Researcher: The target is a DUF86 domain-containing protein from Rhodospirillales: MTFKDWRVRIEDMIEAIERIRRYTDGMDERRFVADDRTVDAVIRNLEIVGEAAKRVPSQVAERHPDIPWSRMTEMRNILVHEYHSVDPSIVFDTARRDLPPLLGPLKSLLAEKNGNGNGG

The starting binder is a nanobody: DVQLVESGGGLVQPGGSLRLSCAASGFTFSDYSMGWFRQAPGKEREFIGAIKAFTGSTFYAVSVKGRFTISRDNSKNTLYLQMNSLRPEDTAVYYCAATSYLLTSKAEYFQYWGQGTLVTVSS

A model of the two together, with the target as the first chain:
């Protein structure tokens, strides 16, 4: 019995985004850019988001175009190859503006899978 | 088939203003983040700033922050650079560039480039 399914990838994305929110809570850009430890922690969780997004089946991703699957995959590709060259100011903007709005859609997607009585 | 065409360069006095335009075609402009770079004679290409797709967030190099403003008009497929309080050090060829995902200011991560427009700031 395999326990792997695409729902685990969605859970990984949600958890990583929530960690990023907690790590950056109460920070402004200047404080974030100066905090190398927090910058590195956020970058690691951006990599998790992108890797998990890459592993979601195209069938699922195509049904949910409101989630930017290809952009998250591109994010991961940049981070894996060139994470030392990323701009911490842009990382902060990604963490605070781009990712939090994905939580609602991702949670809704997960709830569709959990509908045992819905036949879904 | 992708084209980025800068215009609006020219000669301007110190303290003056200039507005550059970058007309884009051959790709879905609204899906791309856009940047401005410049290259002075004998110098390396310098990141000036960028504007993100979708959110419109802007980022600026320290050397131009407060003096330059980046904007875009997705209905016209056009990127703009408003340059105020120009200095002789701003003399350069200015390039617009496009990237599918903005995470770094390094030129090698921009996929599409214009030919450049010359801005000369001198008395």

Where do they meet?

Modeller: On a mostly helical surface of the target. Its hydrophobic residues, including Met75, Ile78, Leu79 and Ile90, lie among charged ones such as Arg71, Glu82, Asp87, Asp93, Arg97 and Asp98. The nanobody engages them through CDR2 and CDR3. Numbering is sequential along each chain, not by an antibody scheme. Every structure here, and every gain, loss or tie, is computed rather than measured.

Researcher: What does K52R do?

Modeller: The binder's Lys52, in CDR2, forms salt bridges with the target's Asp93 and Asp98. With arginine, predicted binding is far weaker than at the start. The model finds no reliable placement for the nanobody. Since the charge is kept, lysine's reach or smaller tip may be what suits this spot.

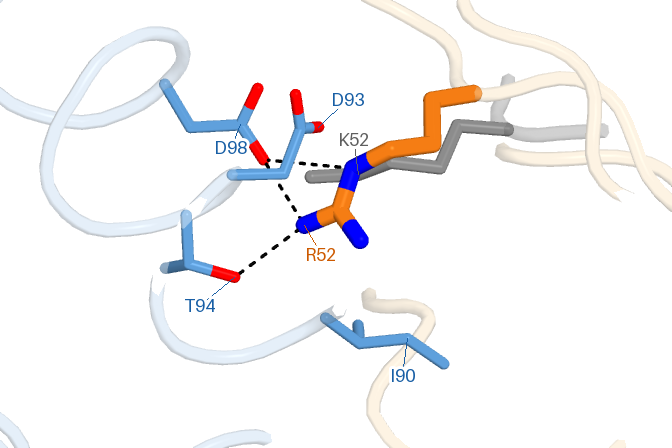
K52R is shown with the old side chain in gray, the new one in orange, and target residues Ile90, Asp93, Thr94 and Asp98 in blue. Each close-up shows one of several predicted models, with close polar atoms joined by dashes; the text counts only contacts that most of the models share.

Researcher: And F59Q+L102V?

Modeller: Phe59 in CDR2 rests against the target's Ser89, Ile90 and Asp93, and Leu102 in CDR3 also meets Ile90. This design scores far below the start. Its docking is uncertain. Both replacements plausibly strip hydrophobic cover from Ile90, but their effects can't be separated.

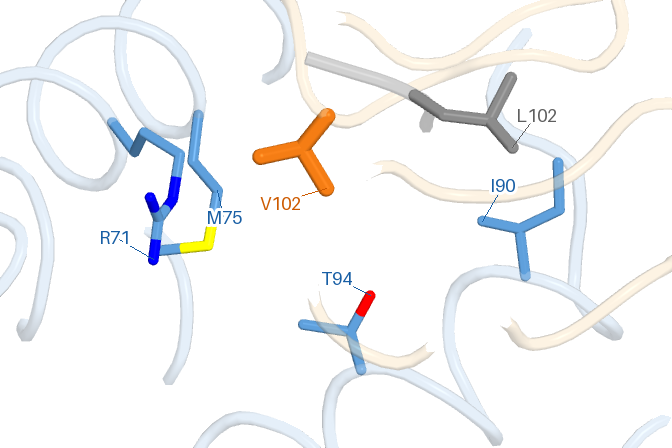
L102V is overlaid on the earlier pose, near target Arg71, Met75, Ile90 and Thr94.

Researcher: What about K52H+F54Q?

Modeller: That changes the salt-bridging lysine and its CDR2 neighbour Phe54, which lies against the target's Arg71. By the model, the nanobody is far less likely to bind than the starting one, and no dependable complex emerges. Histidine is shorter than lysine and mostly uncharged, while glutamine offers Arg71 no aromatic face. Either could matter.

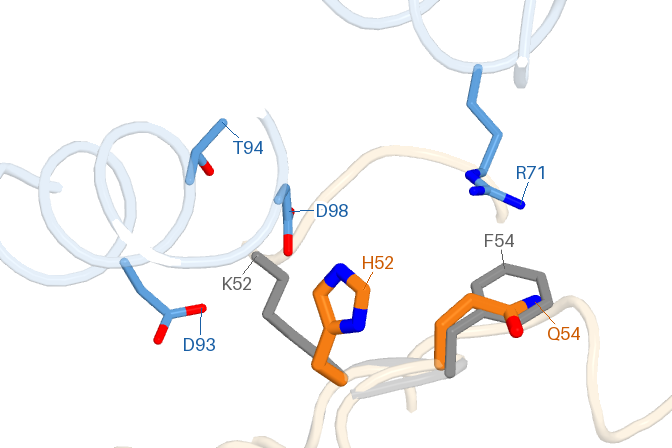
K52H+F54Q is overlaid on the earlier pose, with target Arg71, Asp93, Thr94 and Asp98.

Researcher: How does L103S fare?

Modeller: Leu103 in CDR3 nestles among the target's Ile78, Leu79, Val86 and Val91, and its backbone hydrogen-bonds to that of Asp87. Serine is predicted to diminish binding greatly relative to the start. No convincing pose remains, probably because a small polar side chain leaves that hydrophobic patch unfilled.

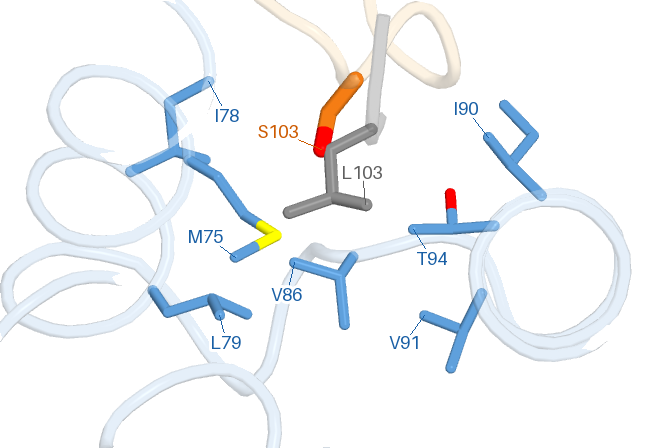
L103S is overlaid on the earlier pose, among target residues including Ile78, Leu79, Val86 and Val91.

Researcher: What happens with F54E+Y101F?

Modeller: Phe54 covers the target's Arg71, while Tyr101 in CDR3 spans Arg71, Glu74, Met75 and Ile78. The pair scores far below the start. Glu54 makes a salt bridge with Arg71 but sits near the target's Asp98, which may repel it. Phe101 keeps only Arg71 and Met75, and the binder's Ser57 loses its hydrogen bond to target Arg97. Neither replacement can be blamed alone.

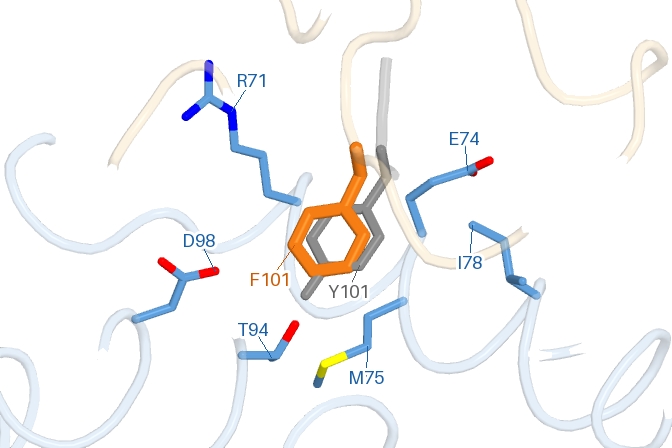
Y101F is shown with target residues including Arg71, Glu74, Met75 and Ile78.

Researcher: And K106G?

Modeller: Lys106 in CDR3 leans on the target's Ser85. Predicted binding is much weaker than for the starting design, with no trustworthy pose. That modest contact hardly explains the loss, though glycine might make the loop too flexible.

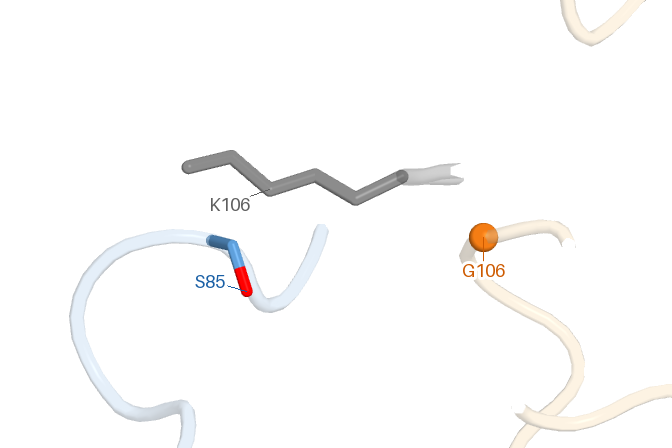
K106G is shown beside target Ser85.

Researcher: What does T104P do?

Modeller: Thr104 in CDR3 hydrogen-bonds to the backbone of the target's Ser85. Proline leaves the nanobody far less likely to bind than the start, by the model, and its placement is unresolved. Proline cannot donate a hydrogen bond and may also distort the loop beside Leu103.

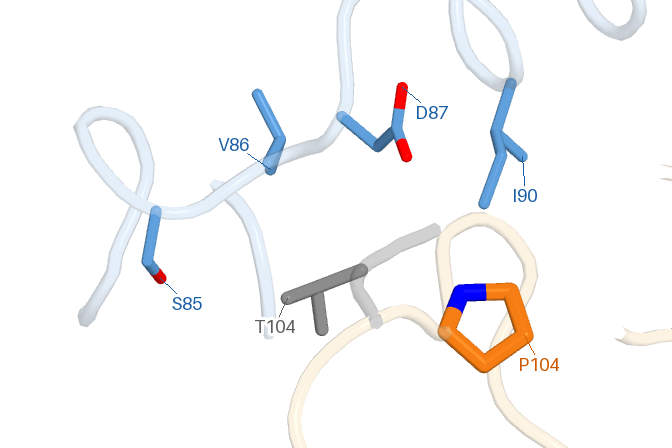
T104P is overlaid on the earlier pose, with target Ser85, Val86, Asp87 and Ile90.

Researcher: How about S105R?

Modeller: Ser105 in CDR3 only grazes the target's Asp87. This replacement is predicted to boost binding over the start, and is carried forward in the best design so far. Arg105 lies along Asp87, forms a salt bridge with it and hydrogen-bonds to target Ser89. The long, positive side chain seems to exploit a carboxylate that serine left nearly unused. Elsewhere, the binder's Leu103 gains contact with Met75, while its Phe59 loses Ser89.

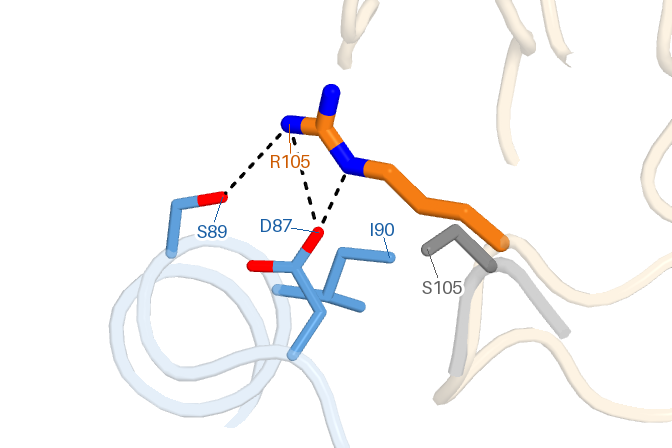
S105R is shown with target Asp87, Ser89 and Ile90.

Researcher: What comes of Y101A+R105S?

Modeller: This removes the ring lying over the target's Arg71, Glu74, Met75 and Ile78, and reverts the arginine that holds Asp87 and Ser89. It scores far below the best design so far. Ala101 reaches only Glu74, and Ser105 makes no lasting contact, although Lys52 gains a hydrogen bond to target Thr94. Arg105 helped on its own, so its removal probably contributes, and the missing ring may add to the cost.

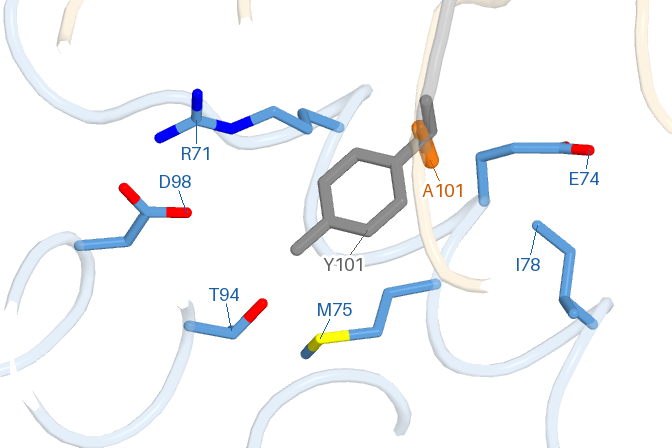
Y101A is shown with target residues including Arg71, Glu74, Met75 and Ile78.

Researcher: And Y101W+L102I?

Modeller: Tyr101 covers that same helical stretch, and Leu102 touches the target's Ile90. Predicted binding is weaker than with S105R alone. Trp101 hydrogen-bonds to the backbone of Arg71 and reaches Thr94 and Asp98 but gives up Ile78, while Ile102 keeps Ile90. The binder's Lys52, Ser100 and Lys106 also gain hydrogen bonds, so the contacts don't explain the decline. The larger ring or isoleucine's branching might strain the loop.

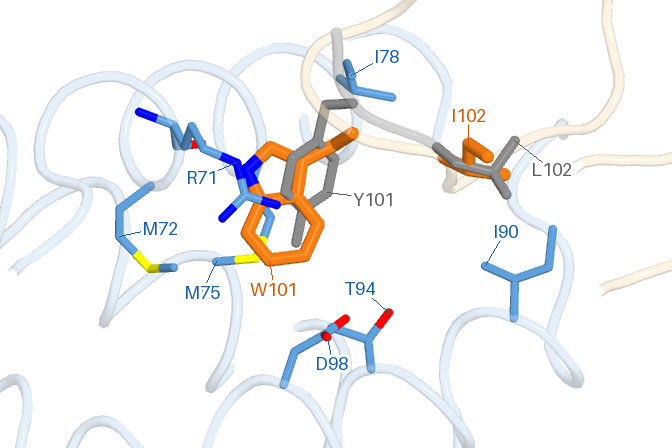
Y101W+L102I is shown with target residues including Arg71, Met75, Ile90, Thr94 and Asp98.

Researcher: What about Y101F+Y109T?

Modeller: Alongside Tyr101, this changes Tyr109 in CDR3, which rests on the target's Glu82 and hydrogen-bonds to it. The design scores above the best design so far and takes its place, so both replacements join S105R. Phe101 contacts target Arg71, Met75 and Thr94. Thr109 still touches Glu82, without the hydrogen bond, and Lys52 gains one to Thr94.

A ring without the hydroxyl may settle better beside Met75, but neither replacement is tested alone. Y101F also appears in the poorly scoring design with F54E, which suggests that Glu54 or the different context is the trouble there.

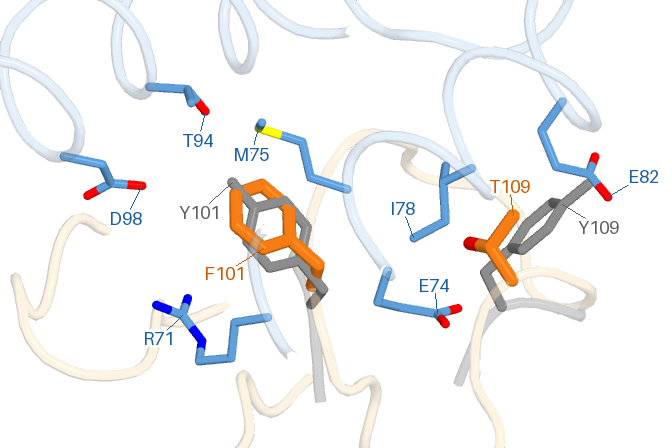
Y101F+Y109T is shown with target residues including Arg71, Met75, Glu82 and Thr94.

Researcher: How does F59A+S100G fare?

Modeller: Phe59 now sits on the target's Ile90 and Asp93, and Ser100 in CDR3 just brushes Arg71 and Glu74. Against the best design so far, the pair is predicted to diminish binding sharply. Ala59 has no stable contact, and Gly100 only skims Arg71. The binder's Arg105 and Thr55 lose hydrogen bonds to Ser89 and Arg97 respectively, though its Asp31 and Tyr32 pick up Arg71. Losing the ring may unsettle neighbouring contacts, and glycine may loosen CDR3.

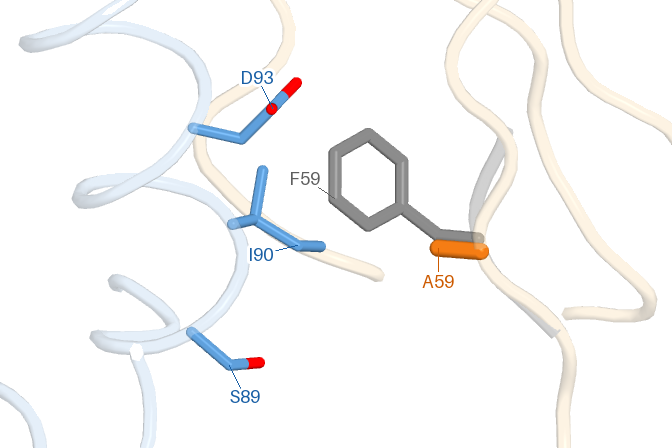
F59A is shown with target Ser89, Ile90 and Asp93.

Researcher: What does S57G+L103Y do?

Modeller: Ser57 in CDR2 hydrogen-bonds to the target's Asp93 and Arg97, while Leu103 now lies against Met75, Ile78 and Leu79. Predicted binding is far weaker than for the best design so far. Gly57 loses those hydrogen bonds. Tyr103 keeps the backbone bond to Asp87 and the contact with Ile78, but trades Met75 and Leu79 for Glu82 and Val86. The lost hydrogen bonds, a poorer hydrophobic fit or both could be responsible.

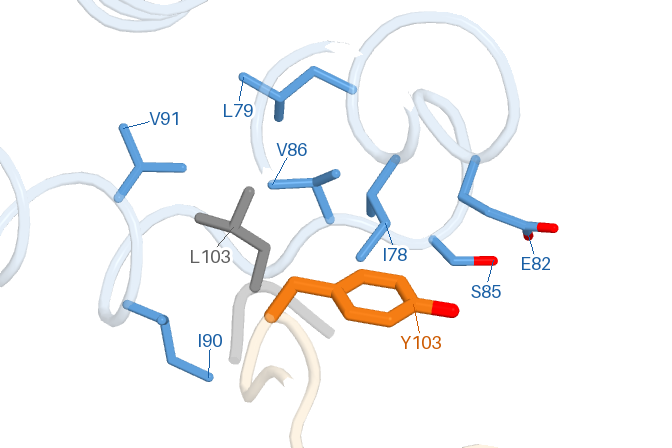
L103Y is shown with target residues including Ile78, Leu79, Glu82 and Val86.

Researcher: And S57A+L103F?

Modeller: The same hydrogen-bonding serine and hydrophobic leucine are replaced. By the model, this design is much less likely to bind than the best design so far. Ala57 scarcely reaches the target's Asp93. Phe103 retains the backbone bond and contacts target Leu46, Met75, Leu79, Val91 and Thr94. Since the ring finds hydrophobic partners, the missing serine hydroxyl is a reasonable suspect. However, both designs that remove it also enlarge residue 103, so crowding remains possible.

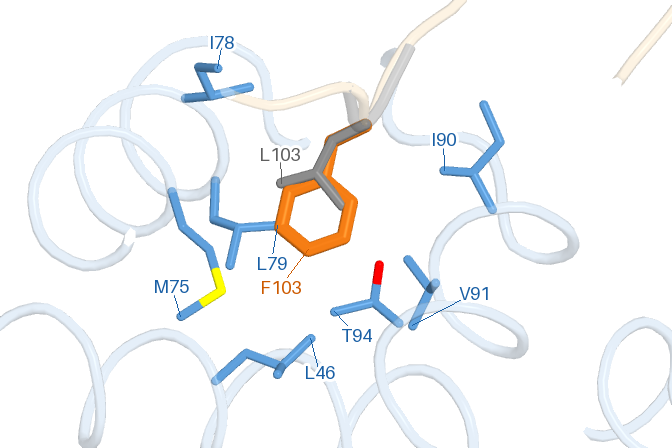
L103F is shown with target residues including Leu46, Met75, Leu79, Val91 and Thr94.

Researcher: What happens with F59W+F101M?

Modeller: Phe59 touches the target's Ile90 and Asp93, and Phe101 its Arg71, Met75 and Thr94. This design scores about level with the best design so far, so neither replacement is kept. Trp59 preserves the old contacts and adds a hydrogen bond to Ser89, while Met101 stretches over Arg71, Glu74, Met75 and Ile78. The binder's Arg105 and Thr55 lose their hydrogen bonds to Ser89 and Arg97, so gains and losses may cancel.

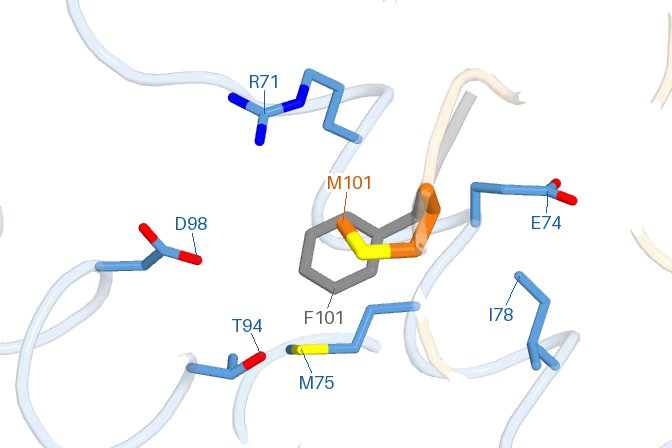
F101M is shown with target residues including Arg71, Glu74, Met75 and Ile78.

Researcher: Which design is best overall?

Modeller: The one carrying Y101F+S105R+Y109T, with a confidently modelled interface and far stronger predicted binding than the start: DVQLVESGGGLVQPGGSLRLSCAASGFTFSDYSMGWFRQAPGKEREFIGAIKAFTGSTFYAVSVKGRFTISRDNSKNTLYLQMNSLRPEDTAVYYCAATSFLLTRKAETFQYWGQGTLVTVSS

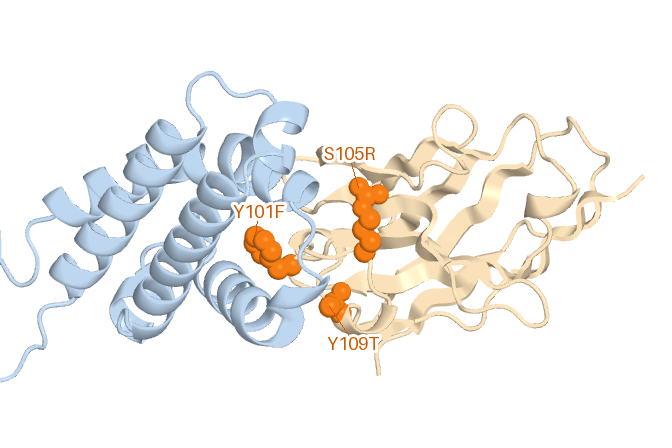
The whole final complex shows the target in pale blue, the binder in pale orange, and the side chains from Y101F+S105R+Y109T as orange spheres.

Researcher: What does this target want from a binder?

Modeller: The predictions favor a hydrophobic centre flanked by positive charges. In CDR3, that means Leu103 on the target's Met75, Ile78 and Leu79, Leu102 on Ile90, and a sizeable nonpolar side chain at 101, phenylalanine or perhaps methionine. Arg105 pairs with target Asp87 and is the clearest single gain. Thr104 and Lys106 are best retained beside Ser85, while 109 can be threonine, at least alongside Phe101.

In CDR2, they favor lysine at 52 for the target's Asp93 and Asp98. Combined replacements also suggest keeping serine at 57 for Asp93 and Arg97, and aromatic rings at 54 and 59 for Arg71 and Ile90.

They disfavor arginine at 52, serine at 103, proline at 104 and glycine at 106. Less certainly, they argue against an acid at 54, alanine at 59 or 101, tryptophan at 101 and aromatic rings at 103.